# Mutating a minibinder against an Actinomadura DUF5753 domain-containing protein

Target sequence: MGSDVRRAEQVVGQLRERVAAEGLAVAFELPLYEHPCGVEVEFPNGDGFQLEVSARIERIRVMDPDDFALTVAELGDYVAARTRGRSSKDAREALFPRHSRLR

Starting binder: MDTDVYYRLRYDIMQPFRRFKKGEPGASADEVVAELRALVAAKNPSPETRRFLVEFIRHRIAQHNYTPDQRDVMERFIEVLEQ

Folding the sequences together gives this model.
């Protein structure tokens, strides 16, 4: 019991370390509920998005506003880009810079 | 509870509030409350989903130093959800 919240705390801890290493200011609100286990992410510019964390699913669900999933490493890069003011589209594209699957 | 509906609505109700906080054109208190009312009417979430969303908003009010105007908007959001 509490495993989704515990994982959310671990993920938030990793994200905090990632953004702190770059000197970025991001606010994370830990989950209110074990199920659904949601984390709010808020940027200094007033924008924000949300995560859903599950101990049973390795990737982290993101809504911003598209609904997709990232590994924790990818999420760290995504949060950093979004905090710098990049759009969701640009932040996602930066994760996959070569897009060679189509070209 | 349908957690996908809750997860989507949680995101969708925060966006008009964020626009209000930023002072964006077309995002006055009345306008963002009307936007929420339309969203809730269109989605017609279950009473249980409404209760989870209300508790989420109350939690945010408790955790943040919202201005009186910002808190008033969040309280009006609660009123819409509780109808």
């Amino acid at each position: 019991m509490g495993s989704d919240v515990r994982r959310a705390e671990q993920v938030v801890g990793q994200l905090r370390e990632r953004v702190a290493a770059e000197g970025l200011a991001v606010a994370f609100e830990l989950p209110l509920y074990e199920h659904p286990c949601g984390v709010e992410v808020e940027f200094p510019n007033g924008d924000g998005f949300q995560l859903e964390v599950s101990a049973r699913i390795e990737r982290i669900r993101v809504m911003d506003p598209d609904d997709f999933a990232l590994t924790v490493a990818e999420l760290g890069d995504y949060v950093a880009a979004r905090t710098r003011g990049r759009s969701s589209k640009d932040a996602r594209e930066a994760l996959f810079p070569r897009h060679s699957r189509l070209r | 509870m349908d957690t996908d509906v809750y997860y989507r609505l949680r995101y969708d109700i925060m966006q008009p509030f964020r626009r209000f906080k930023k002072g964006e054109p077309g995002a006055s208190a009345d306008e963002v409350v009307a936007e929420l009312r339309a969203l809730v009417a269109a989605k017609n979430p279950s009473p249980e989903t409404r209760r989870f969303l209300v508790e989420f908003i109350r939690h945010r009010i408790a955790q943040h130093n919202y201005t009186p105007d910002q808190r008033d908007v969040m309280e009006r959001f609660i009123e819409v959800l509780e109808q």

All structures and binding effects here are model predictions, and experiments might show something different.

## The helices facing the target's acidic residues

Round 1 tested K22->N in binder helix 1, where the lysine lay against target G46 and formed a salt bridge with D47. With the mutation introduced, predicted affinity fell sharply. Asparagine only grazed target N45 and G46, and binder R18 lost its salt bridge to target E42. A short, neutral side chain probably could not replace lysine's reach and charge. The starting design remained the parent.

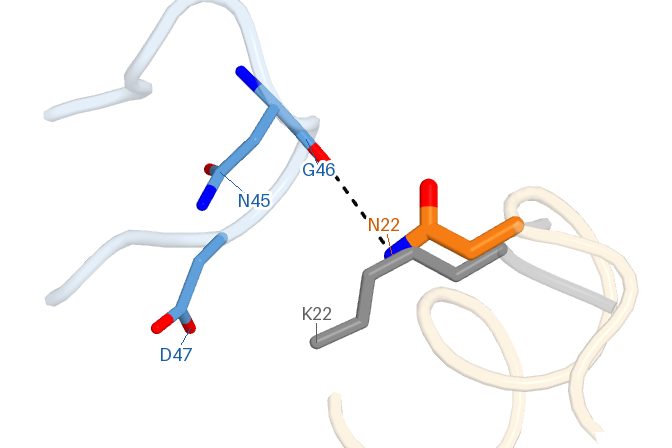
K22->N near target N45, G46 and D47, with the old side chain gray, the new one orange and target residues blue. In every panel, a dashed line is a polar contact in that particular model; the text follows the consensus of the predictions, so the two can differ.

Round 2 tested Y7->S in helix 1. The tyrosine had rested on target Q50, L51, E52, R61 and M63, with hydrogen bonds to the backbone there. In this binder, the mutation boosted modelled binding, and the variant became the parent. Serine hydrogen-bonded to target E52, while binder R10 gained a backbone hydrogen bond to Q50 and binder R60 a salt bridge to E40. Despite its extensive contacts, the ring may have kept the binder from settling well.

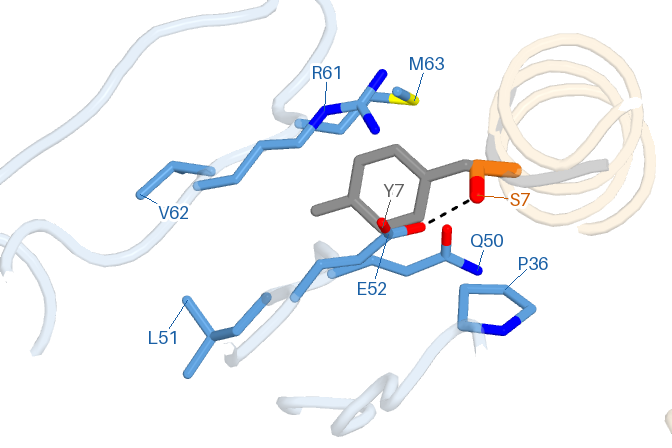
Y7->S beside target Q50, E52, R61 and M63.

Round 3 tested R60->M in helix 3, replacing an arginine that formed salt bridges with target E29, E40 and E42. Against the parent, predicted binding was judged equivalent, and the mutation was not kept. Methionine lay against target E29 and E40, and binder K21 picked up a salt bridge to E42. Together these may have offset the missing charge.

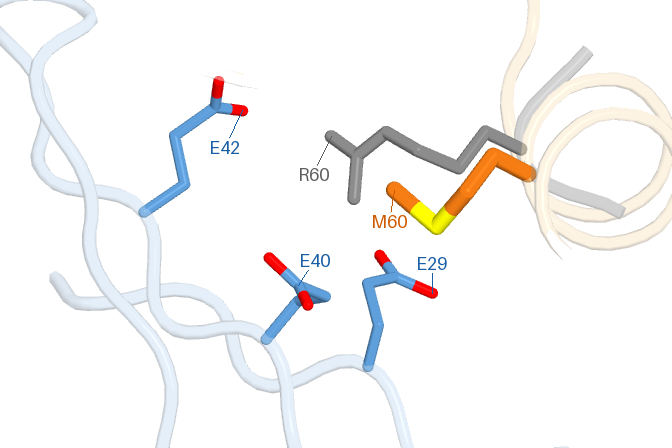
R60->M among target E29, E40 and E42.

## Helix 1 along the target's Q50 strand

Round 4 combined S7->Y/F17->Y/Q63->R. Binder S7 had hydrogen-bonded to target E52, F17 had no stable target contact, and Q63 only brushed E29. With these introduced, computed affinity fell. Tyrosine regained its broad footprint around target Q50, Y17 stayed off the interface, and R63 skimmed E29 and L30. Binder R60 lost its bridge to target E40. The loss agreed with round 2, although it could not be assigned to tyrosine alone.

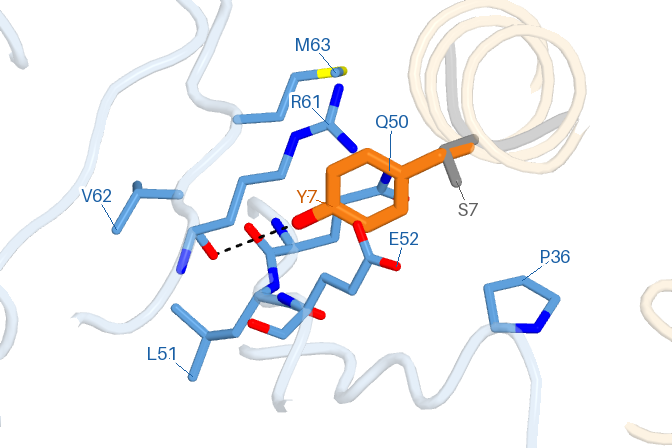
S7->Y beside target Q50, L51, E52, R61 and M63.

Round 5 tested Y11->H. This helix 1 tyrosine had nestled against target F49, Q50, M63, D64 and P65, with a backbone hydrogen bond to Q50. The mutation reduced predicted binding. Histidine kept the hydrogen bond but packed only against target M63 and P65. The smaller, more polar ring probably covered this partly hydrophobic patch less well.

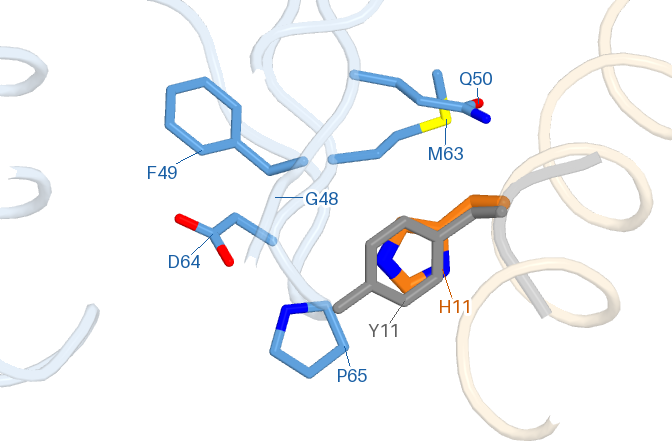
Y11->H near target F49, Q50, M63 and P65.

Round 6 tested R8->Q, where the binder's arginine leaned on target M63 and hydrogen-bonded to the backbone of P65. The variant's modelled binding was judged worse than the parent's. Glutamine still touched target M63 but lost the hydrogen bond, suggesting that arginine's length was needed to reach it.

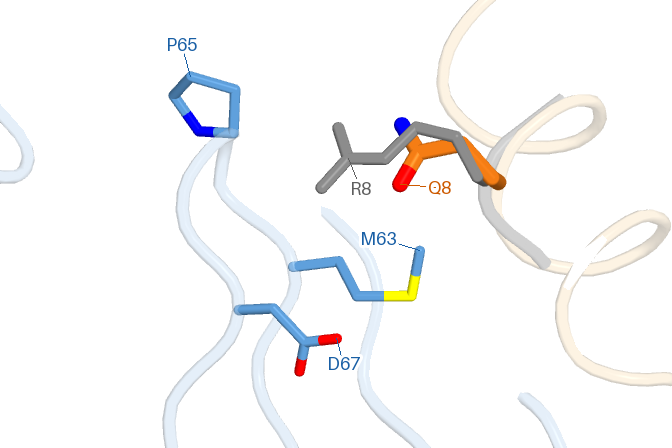
R8->Q near target M63, P65 and D67.

Round 7 combined S7->Y/F17->Y/F20->H, all in helix 1. Of the old residues, only S7 held a steady contact, its hydrogen bond to target E52. Predicted affinity fell. Tyrosine again spread over target Q50, L51, E52, R61 and M63, while Y17 and H20 stayed clear of the target. The R10 and R60 bonds gained in round 2 vanished, and binder D4 came near the like-charged target E52. This again fit an awkward tyrosine, without excluding effects from the other mutations.

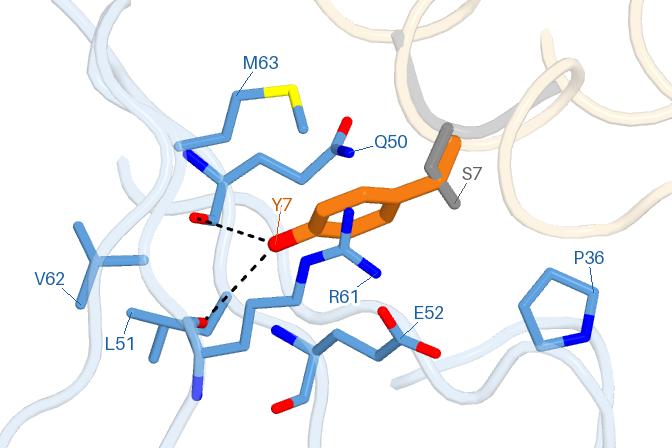
S7->Y against target Q50, E52, R61 and M63.

Round 8 combined S7->L/F20->H/Q63->R. As before, binder S7 bonded to target E52, F20 had no lasting contact, and Q63 grazed E29. Together the mutations boosted predicted binding, and this variant became the parent. Leucine packed against target P36, Q50 and E52 and made a backbone hydrogen bond to Q50. Binder M1 returned to target P36, and Y6 gained a hydrogen bond to H35. Neither H20 nor R63 steadily touched the target, so a snug leucine was a plausible explanation, but the round did not isolate it.

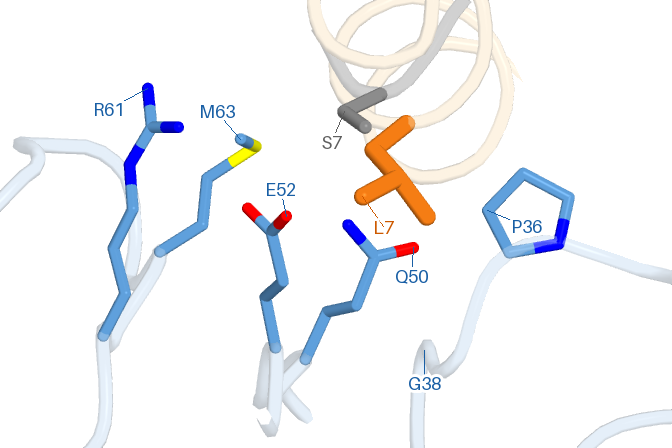
S7->L among target P36, Q50 and E52.

## The target surface from E29 to G48

Round 9 tested F52->M in helix 3, where the ring sat against target H35 and P36. Computed binding was judged equivalent, and the parent was retained. Methionine shifted to target Y33, which binder Y6 and E55 also engaged, while Y6 lost its bond to H35. The binder seemed to trade one set of contacts for another of similar value.

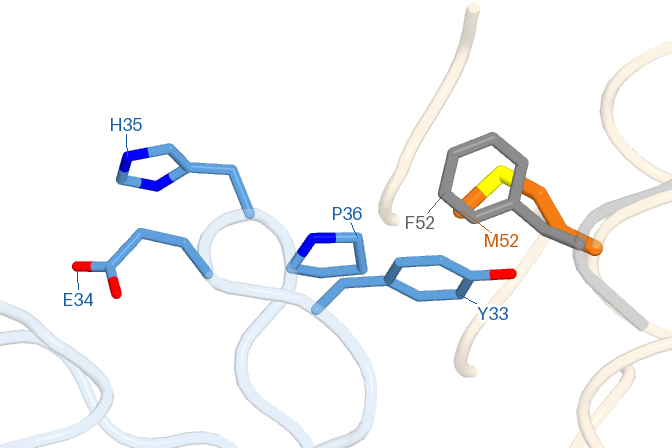
F52->M beside target Y33, H35 and P36.

Round 10 tested R10->S in helix 1. The arginine had formed a salt bridge with target E40, hydrogen-bonded to Q50 and the backbone of G38, and packed against G38. With serine introduced, predicted affinity dropped steeply. Of those contacts only the Q50 bond survived, and binder R8 also lost a salt bridge the parent made to target D67. Arginine had probably tied neighboring target strands to the helix in a way serine could not.

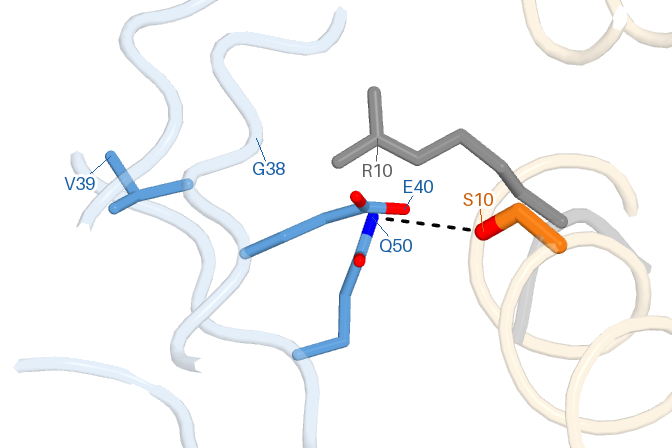
R10->S near target G38, E40 and Q50.

Round 11 combined M14->Y/E55->Q/H59->W. Binder M14 had lightly touched target E40 and E42. In helix 3, E55 hydrogen-bonded to target H35, and H59 bonded to E29 and rested on L32. The combination greatly reduced modelled binding. Y14 only grazed target E42, Q55 moved to Y33, and W59 lay over E29, L30 and P31. Lost hydrogen bonds and added bulk may both have contributed, but no single mutation could be blamed.

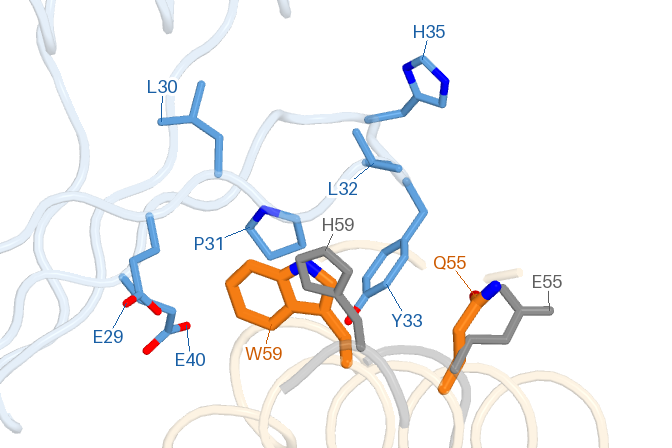
H59->W and E55->Q near target E29, L32, Y33 and H35.

Round 12 combined F52->Y/E55->L/M74->F. Binder F52 had packed against target H35 and P36, E55 had bonded to H35, and M74 in helix 4 had no steady target contact. Predicted binding was judged worse than the parent's. Y52 touched target Y33 and P36, L55 touched Y33, and F74 stayed off the interface. Binder Y6 also let go of target H35. Weaker engagement of that histidine was a possible cause, though round 9 had tolerated a similar shift.

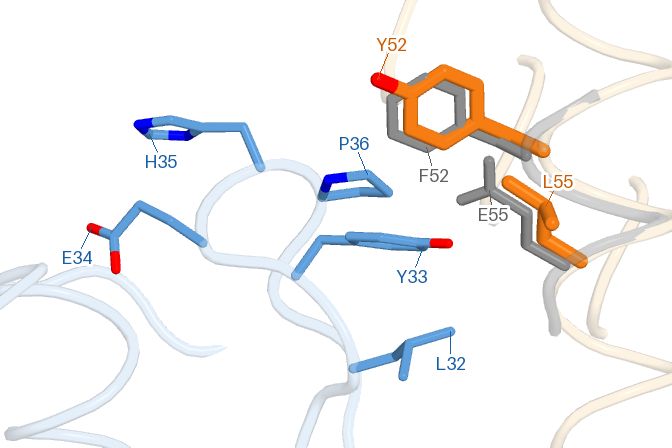
F52->Y and E55->L beside target Y33, H35 and P36.

Round 13 tested R18->P in helix 1. The arginine had formed salt bridges with target E40 and E42 and packed against E42, D47 and G48. Computed affinity fell sharply. The variant could not be placed reliably on the target, so its contacts were unknown. Proline removes the charge and lacks the backbone NH that a helix needs, and either defect could have mattered.

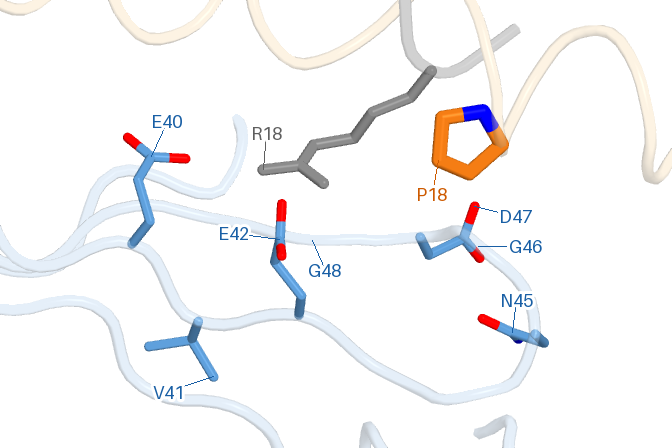
R18->P, with the variant laid onto the parent's pose, near target E40, E42, D47 and G48.

Round 14 tested E55->D, shortening the binder side chain that hydrogen-bonded to target H35. The mutation left predicted binding about the same and was not carried forward. Aspartate made only glancing contact with target L32 and H35, suggesting that this hydrogen bond contributed little on its own.

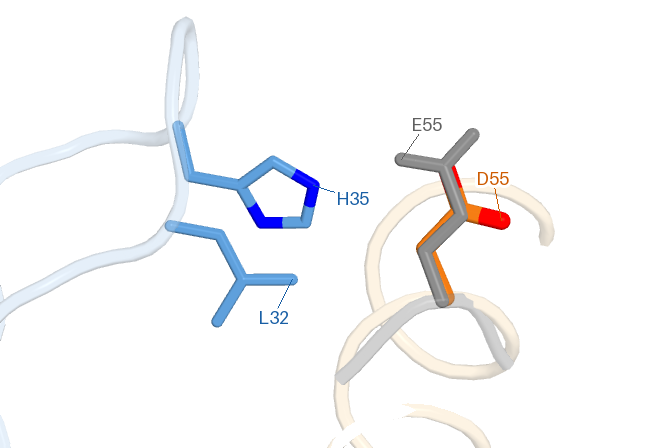
E55->D near target L32 and H35.

## Side chains around target E40

Round 15 tested R60->V. In the current parent, this helix 3 arginine formed salt bridges with target E29 and E42. Modelled binding was judged worse. Valine made no stable target contact, although binder K21 again bridged to target E42. Since methionine had been tolerated in an earlier parent, reach appeared to matter more here than charge.

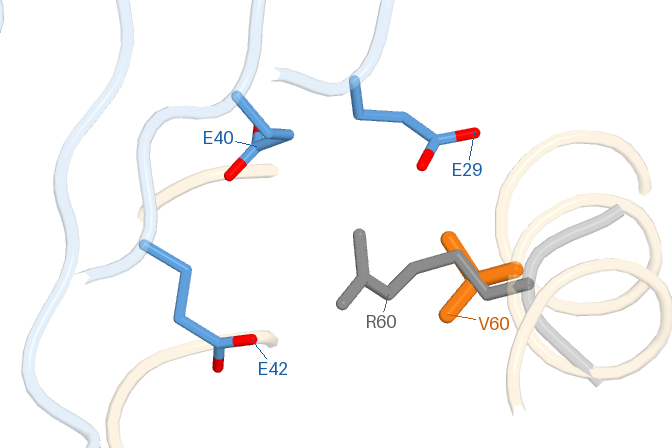
R60->V near target E29, E40 and E42.

Round 16 tested F56->R in helix 3, where the ring lay against target E40. With arginine introduced, predicted affinity fell a long way. It formed a salt bridge with target E40 and packed against L32 and E40, but the bonds from binder Y6 to target H35 and binder R8 to target D67 disappeared. Another positive charge close to binder R10 and R60 probably made a poor substitute for a flat hydrophobic ring.

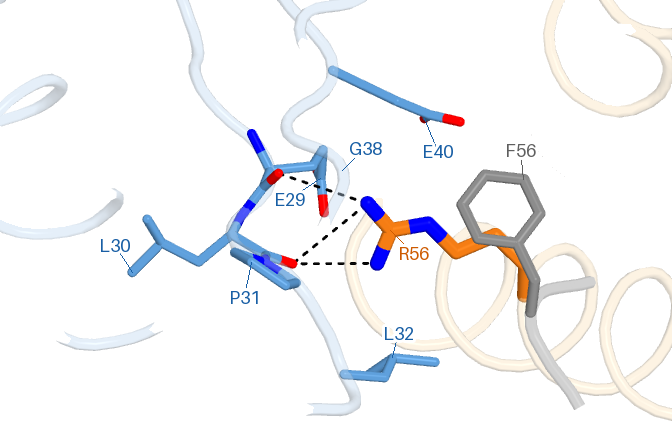
F56->R near target L32, G38 and E40.

Round 17 tested R10->Y, replacing the binder arginine that linked target G38, E40 and Q50. The mutation reduced computed binding. Tyrosine hydrogen-bonded to target E40 and packed against E40 and Q50, but the salt bridge and G38 contacts were gone. The loss was smaller than with serine, perhaps because tyrosine still reached E40.

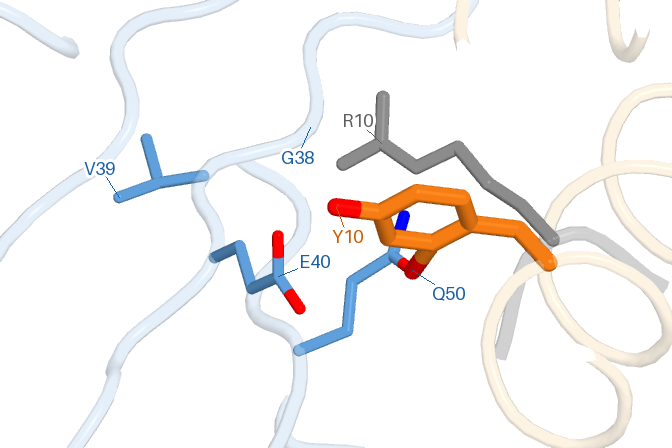
R10->Y near target G38, E40 and Q50.

## Side chains beside target P36

Round 18 tested F52->L, again replacing the binder ring on target H35 and P36. Predicted binding was judged worse than the parent's. Leucine moved to target Y33, much as the tolerated methionine had, so the local contacts did not explain the difference. Binder R8 lost its bridge to target D67 this time, which may have contributed.

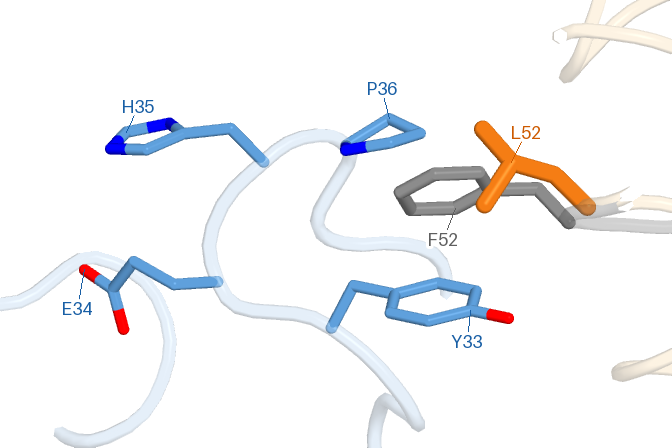
F52->L beside target Y33, H35 and P36.

Round 19 tested L7->V. The binder's leucine had packed against target P36, Q50 and E52, with a backbone hydrogen bond to Q50. With valine introduced, modelled affinity dropped steeply. The hydrogen bond remained, but packing shrank to target E52, and binder R10 lost its bond to the G38 backbone. Size alone could not explain this, since serine had outperformed tyrosine. Valine's branching next to the backbone probably suited both the site and the helix poorly.

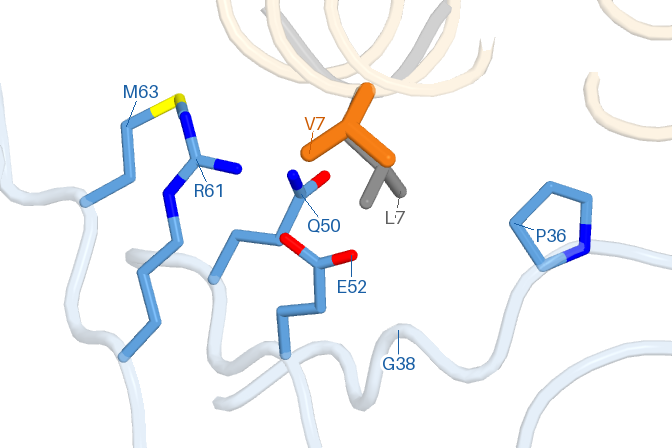
L7->V among target P36, Q50 and E52.

## What the target wants from a binder

The best design was the round 8 variant, which differed from the start by Y7->L/F20->H/Q63->R and had far better predicted binding.

Final binder: MDTDVYLRLRYDIMQPFRRHKKGEPGASADEVVAELRALVAAKNPSPETRRFLVEFIRHRIARHNYTPDQRDVMERFIEVLEQ

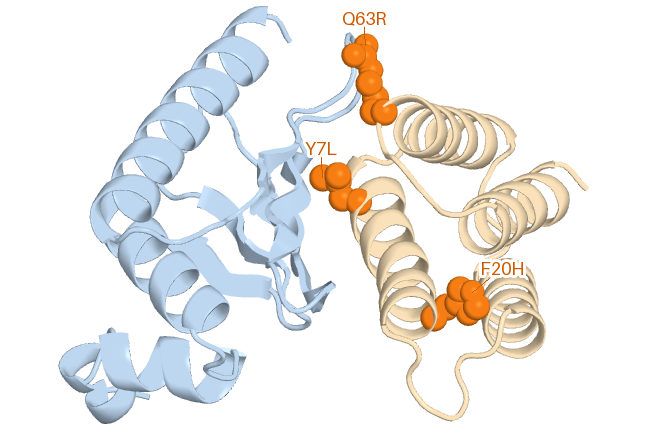
The whole final complex, with the target pale blue, the binder pale orange and the side chains that differ from the start as orange spheres.

The predictions favored a helix 1 with long, positive side chains facing the acidic target. Binder R10 reached target G38, E40 and Q50, R18 reached E40 and E42, K22 reached D47, and R8 reached P65 and D67. Every replacement tried at these positions lowered predicted binding. Among them, the models preferred leucine at binder position 7, fitted against target P36, Q50 and E52, and tyrosine at position 11, covering target F49, M63 and P65.

On helix 3, the predictions favored phenylalanine at position 56, a long side chain such as arginine or methionine at 60, and phenylalanine or methionine at 52. Position 55 accepted either acidic residue. The separate contributions of binder H20, R63 and H59 remained unresolved.

The predictions argued against shortening or neutralizing the basic residues of helix 1, putting proline at position 18, tyrosine or valine at 7, leucine at 52 or valine at 60, and trading F56 for arginine, even though that created a new salt bridge.